# Reading a minibinder interface on a Halorubellus luciferase family protein

A histidine in a loop, followed directly by a proline and an aspartate, marks this site on a luciferase family protein from Halorubellus. The binder is an 89-residue helical miniprotein. All structures and effects on binding here are computed predictions, not measurements.

Target: MVRDESAASQLAATTALVAAAVEAWPGVIVREHPFGGTAFFLGTREFGHVHRSGLLDVNYNRSVRDALVAAGRTGRHSVHPDSGWTSYRIRDPSDVDGAVWLLRLSYLATAITLSRTQTGRRALATLDLDAELDALDAPAPVTERYRQRARNLGLAA

Starting binder: MSELERYLEAFGGEDPEHAIARFLFMAAQSALNDDDDVVLDEDDEERLQRIIRSLSPEEAERLAREFAEALERGDFDEFVRQFKELLRR

Each variant mutates the current lead, initially the starting binder, and is ranked against it.

## 1. How do F23W in helix 2 and N33Y in the following loop fare?

The variant ranks lower. W23 adds a hydrogen bond to target H80, but Y33 trades asparagine's bonds to target R45 and N59 for packing and bonds to N61 and T110. The original polar links may matter more, though neither mutation is isolated.

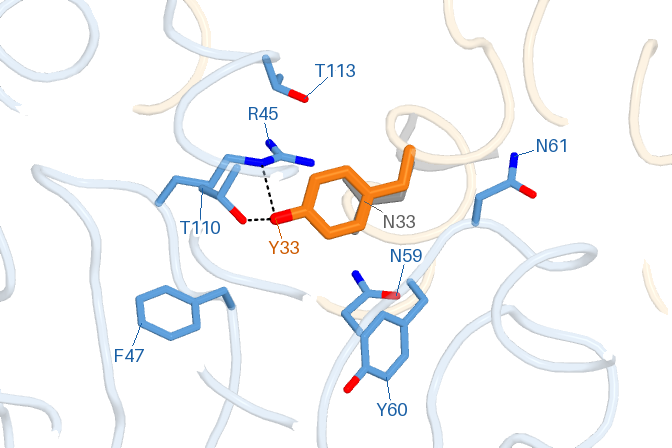
N33Y near target R45, N59 and T110, with the old side chain gray, the new one orange and target residues blue. Only one of the repeated predictions is pictured each time, with dashes for its possible hydrogen bonds; a bond that most other predictions lack is treated as absent in the text.

## 2. What about F23Y with the loop mutation D36E?

This pair ranks far lower. F23 rested on target H80, and D36 formed a salt bridge with target R145. The variant cannot be placed reliably, so its contacts offer no explanation.

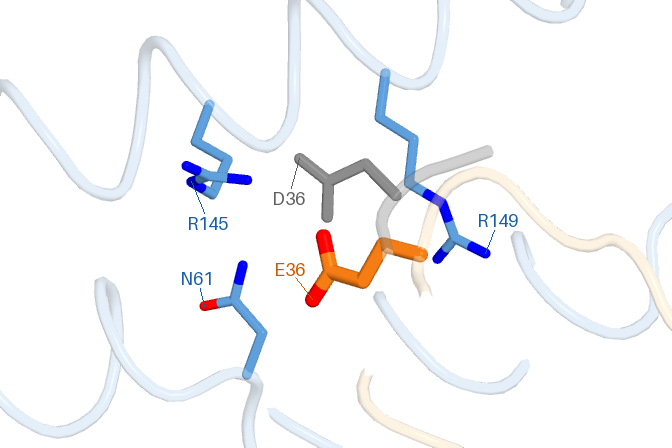
D36E with target N61, R145 and R149.

## 3. What follows from D34N in the loop and L71Y in helix 4?

The design ranks lower. Neutral N34 loses the salt bridge to target R62, while Y71 extends leucine's packing from target S83 to D82. The missing charge is a plausible cause.

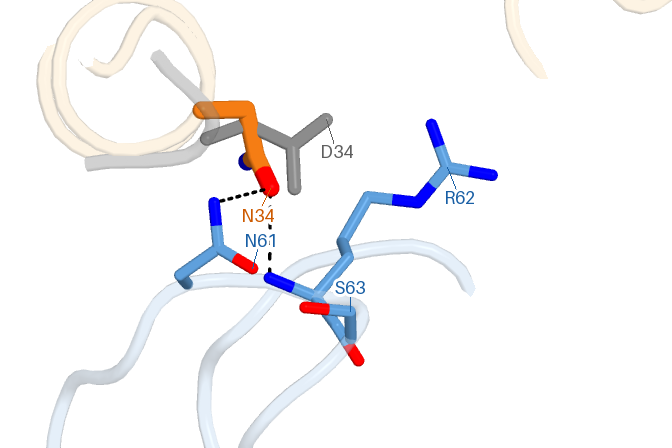
D34N beside target N61, R62 and S63.

## 4. What does A27T do in helix 2?

It ranks higher and becomes the current lead. Alanine had no steady target contact, whereas threonine hydrogen-bonds to target H80. A small hydroxyl-bearing side chain seems to suit the histidine, even as binder Y7 and M26 stop packing against it.

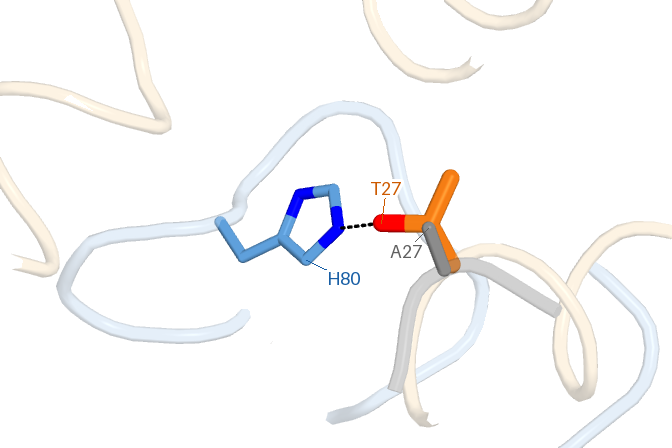
A27T with target H80.

## 5. Where do the loop mutations D34Y and V38H land?

They rank far lower. D34 paired with target R62, and V38's backbone bonded to target R149. Tyrosine cannot keep that salt bridge, but with no dependable pose the cause stays uncertain.

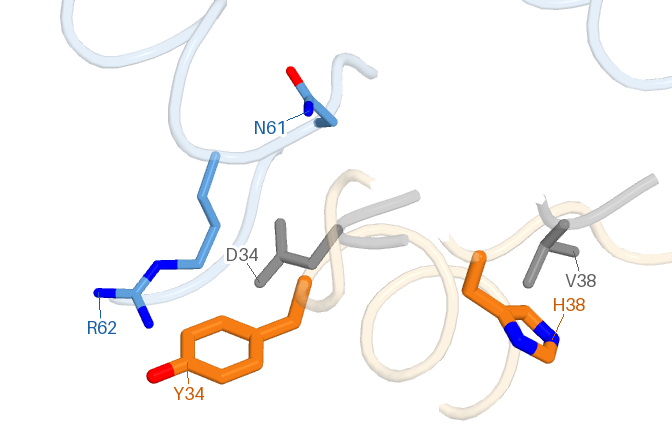
D34Y and V38H, with target N61 and R62.

## 6. How do F11Y in helix 1 and H18E in helix 2 compare?

Ranking higher, they join the current lead. Y11 keeps phenylalanine's packing on target F35 and H51 and adds a hydrogen bond to H51. E18 lies against target P34 and F35, as histidine did. The new hydroxyl is the likelier contributor, but the mutations come together.

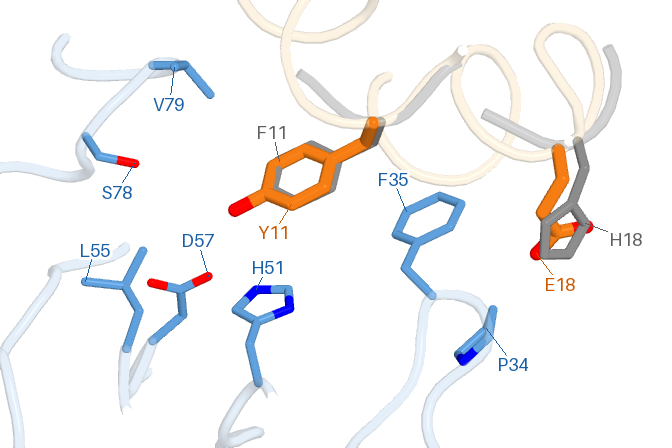
F11Y and H18E near target P34, F35 and H51.

## 7. What comes of Q49K in helix 3 with L71V?

The variant ranks higher, and both are carried forward. Binder position 49 has no steady target contact before or after, and V71, like leucine, only grazes target H80 and D82. Binder R22 and M26 gain contacts with target H49, so any benefit may be indirect.

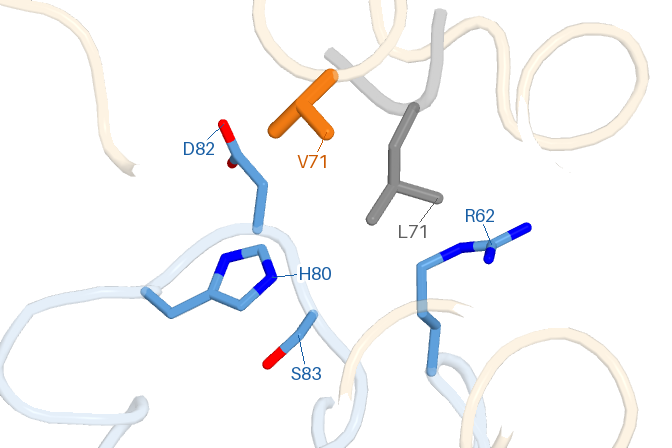
L71V near target R62, H80, D82 and S83.

## 8. How does E3M in helix 1 place?

It ranks far lower. Glutamate hydrogen-bonded to target H80 and the backbone of D82, while methionine only packs against them. Those bonds apparently outweigh the nearby negative charge of D82.

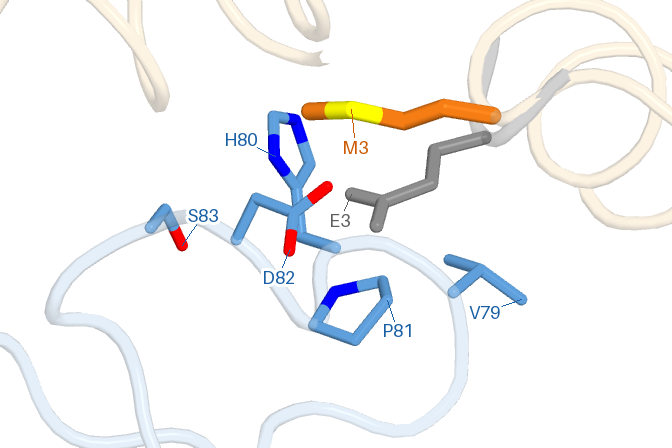
E3M beside target H80, P81 and D82.

## 9. What happens with Y11S and D36I?

Together they rank far lower. S11 loses target H51 and scarcely reaches F35. I36 gives up a salt bridge with target R149 to pack on R116 and L153. Either loss could be responsible.

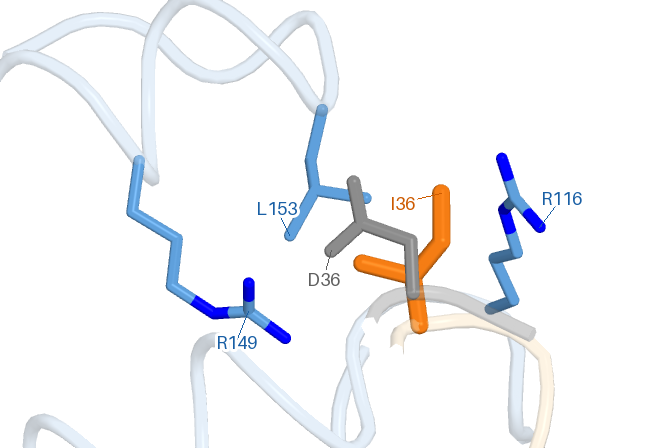
D36I among target R116, R149 and L153.

## 10. What is the effect of S30M in helix 2?

The design ranks far lower. Serine hydrogen-bonded to the backbone of target G84, while methionine lies on target H80 and W85. The pose shifts and binder E3 loses H80, suggesting that this close approach needs a small polar residue.

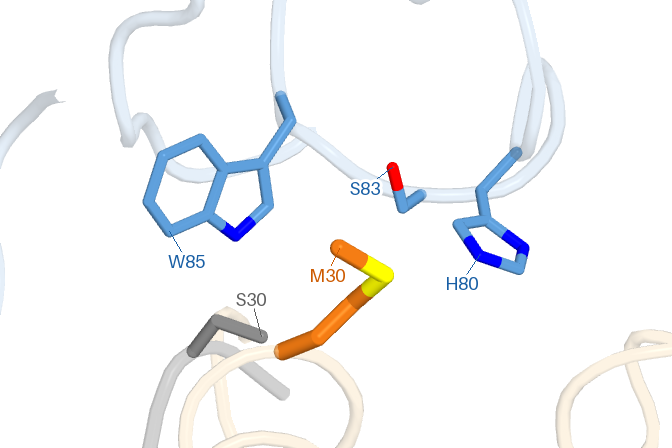
S30M near target H80, S83 and W85, with the old binder laid onto the new pose.

## 11. How do R6K in helix 1 and A31H in helix 2 rank?

They rank lower. Faint contacts become firmer packing, K6 on target V79 and H31 on target R62, while binder F76 loses target D82. The contacts do not clearly explain the drop.

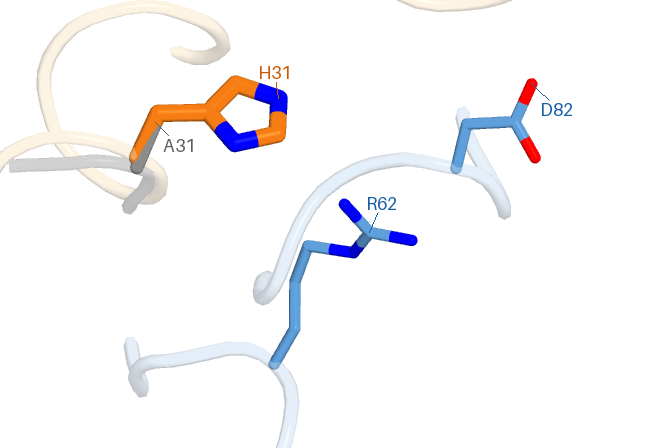
A31H with target R62 and D82.

## 12. What results from Y11F with F23T?

The pair ranks far lower. F11 keeps target F35 but loses H51. T23 still touches target H80 with a much smaller side chain, and binder E3 loses contacts along that loop. The missing hydroxyl and the missing ring may both count.

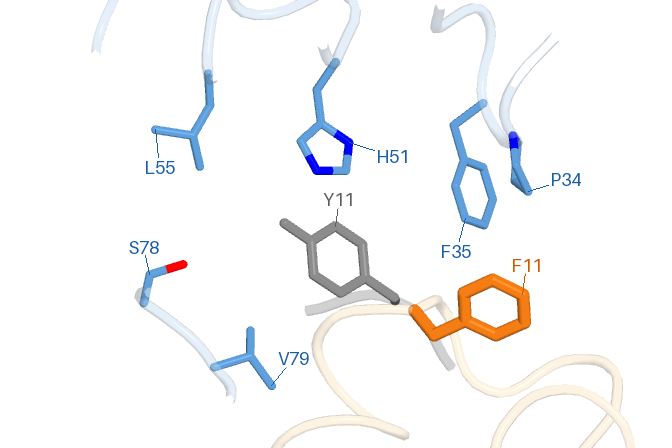
Y11F near target F35, H51 and V79.

## 13. What does E3W bring?

This variant ranks far lower. Tryptophan packs on target V79 and P81 but makes none of glutamate's hydrogen bonds to H80 and D82. As with methionine, nonpolar bulk seems a poor substitute.

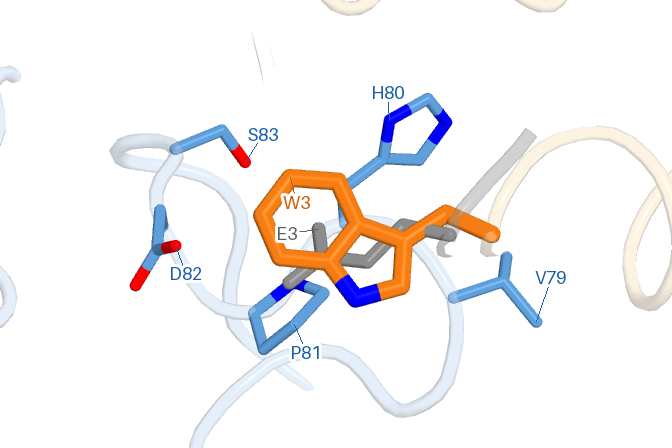
E3W along the target loop from V79 to S83.

## 14. How does Q29N in helix 2 turn out?

It ranks far lower. Glutamine packed on target R45 and N59 and hydrogen-bonded to the backbone of E46. Asparagine, one carbon shorter, bonds to R45 instead, so reach probably matters as much as the amide.

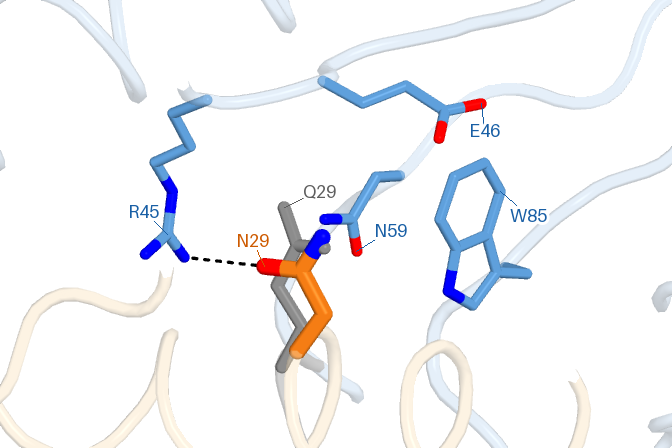
Q29N among target R45, E46, N59 and W85.

## 15. What about the loop mutations N33E and L40W?

The combination ranks far lower. E33 gains salt bridges with target R45 and R149 but loses asparagine's bonds to N59 and Y60. W40 sits loosely, without leucine's backbone bond to target R45. The added charge does not appear to offset these losses.

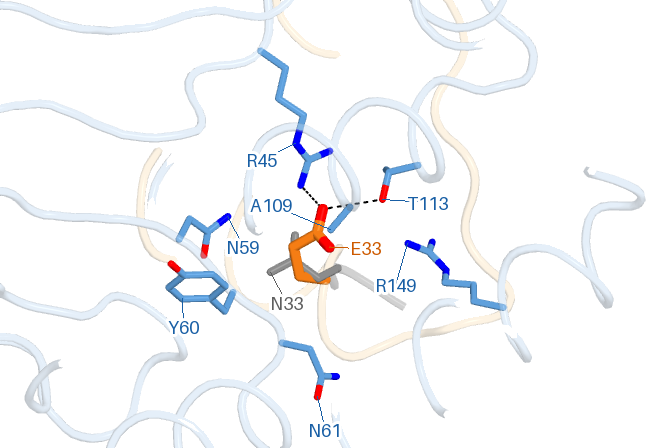
N33E near target R45, N59, Y60 and R149.

## 16. Where do S30L and D34R stand?

They rank far lower, with no trustworthy pose. Leucine lacks the hydroxyl that bonded to target G84, and arginine puts positive charge where D34 paired with target R145 and R149. Crowding and repulsion are both plausible.

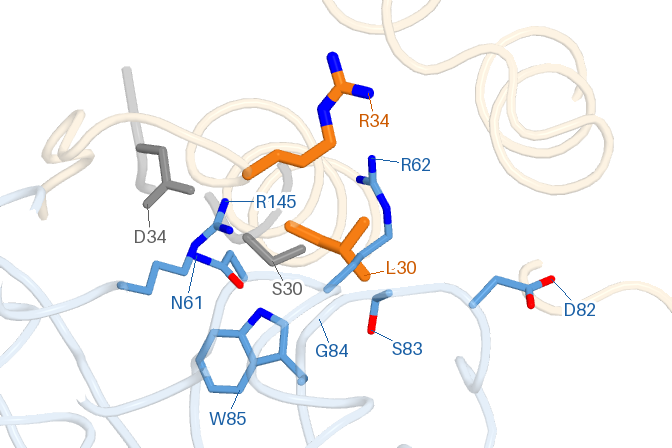
D34R and S30L near target R62, G84 and R145, with the variant laid onto the earlier design's pose.

## 17. How does F23L fare with F76A in helix 5?

The variant ranks far lower. L23 still packs on target H80, but A76 loses phenylalanine's contacts with target R62 and D82. Binder Y11 also loses its bond to target H51. Removing these rings may loosen the binder's own packing too.

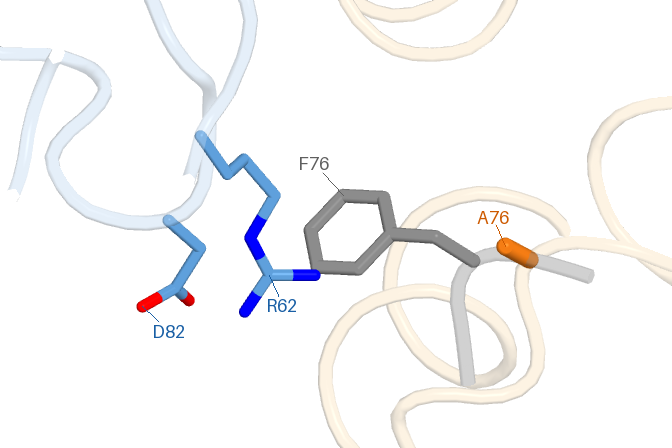
F76A with target R62 and D82.

## 18. What does Y11S do alone?

It ranks far lower, even with binder D36 intact. Serine holds neither target F35 nor H51, and binder Y7 and R22 also lose F35. A hydroxyl seems of little use without the ring that carries it to the target.

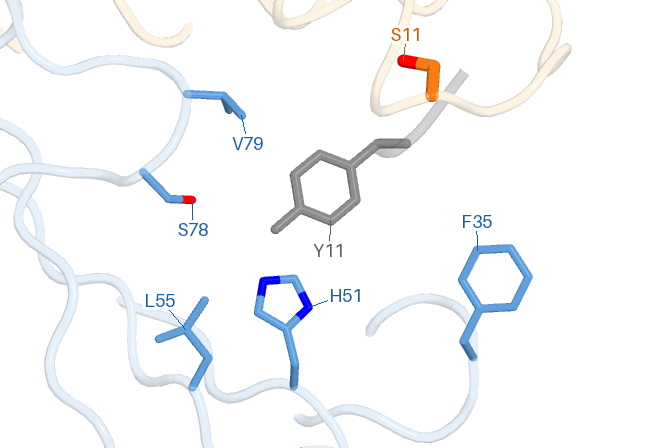
Y11S near target F35, H51 and V79.

## What this target wants

The best design is variant 7, carrying F11Y, H18E, A27T, Q49K and L71V. It ranks far higher than the start, and its interface is predicted with confidence.

Final binder: MSELERYLEAYGGEDPEEAIARFLFMTAQSALNDDDDVVLDEDDEERLKRIIRSLSPEEAERLAREFAEAVERGDFDEFVRQFKELLRR

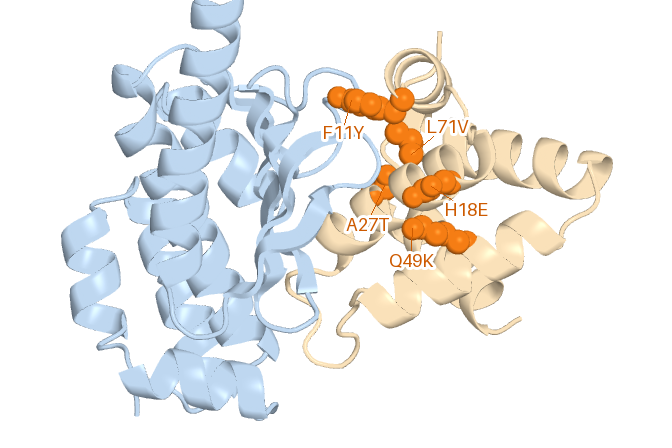
The final complex, with the target pale blue, the binder pale orange and side chains that differ from the start as orange spheres.

Around target H80, the predictions favor hydrogen bonds from binder E3 and T27. At target F35 and H51, they favor tyrosine at binder position 11, supplying both ring and hydroxyl. Binder position 29 suits an amide long enough to reach the backbone of target E46, and position 30 a small serine against target G84.

Evidence from paired mutations is less certain. It favors keeping binder F23 on target H80, F76 on target R62 and D82, and N33 bonded to target R45 and N59. Aspartates at binder positions 34 and 36 complement the arginine patch of target R145 and R149.

The predictions argue against hydrophobic replacements at binder positions 3 and 30, shortening at 11 or 29, and, more tentatively, removing negative charge from the loop.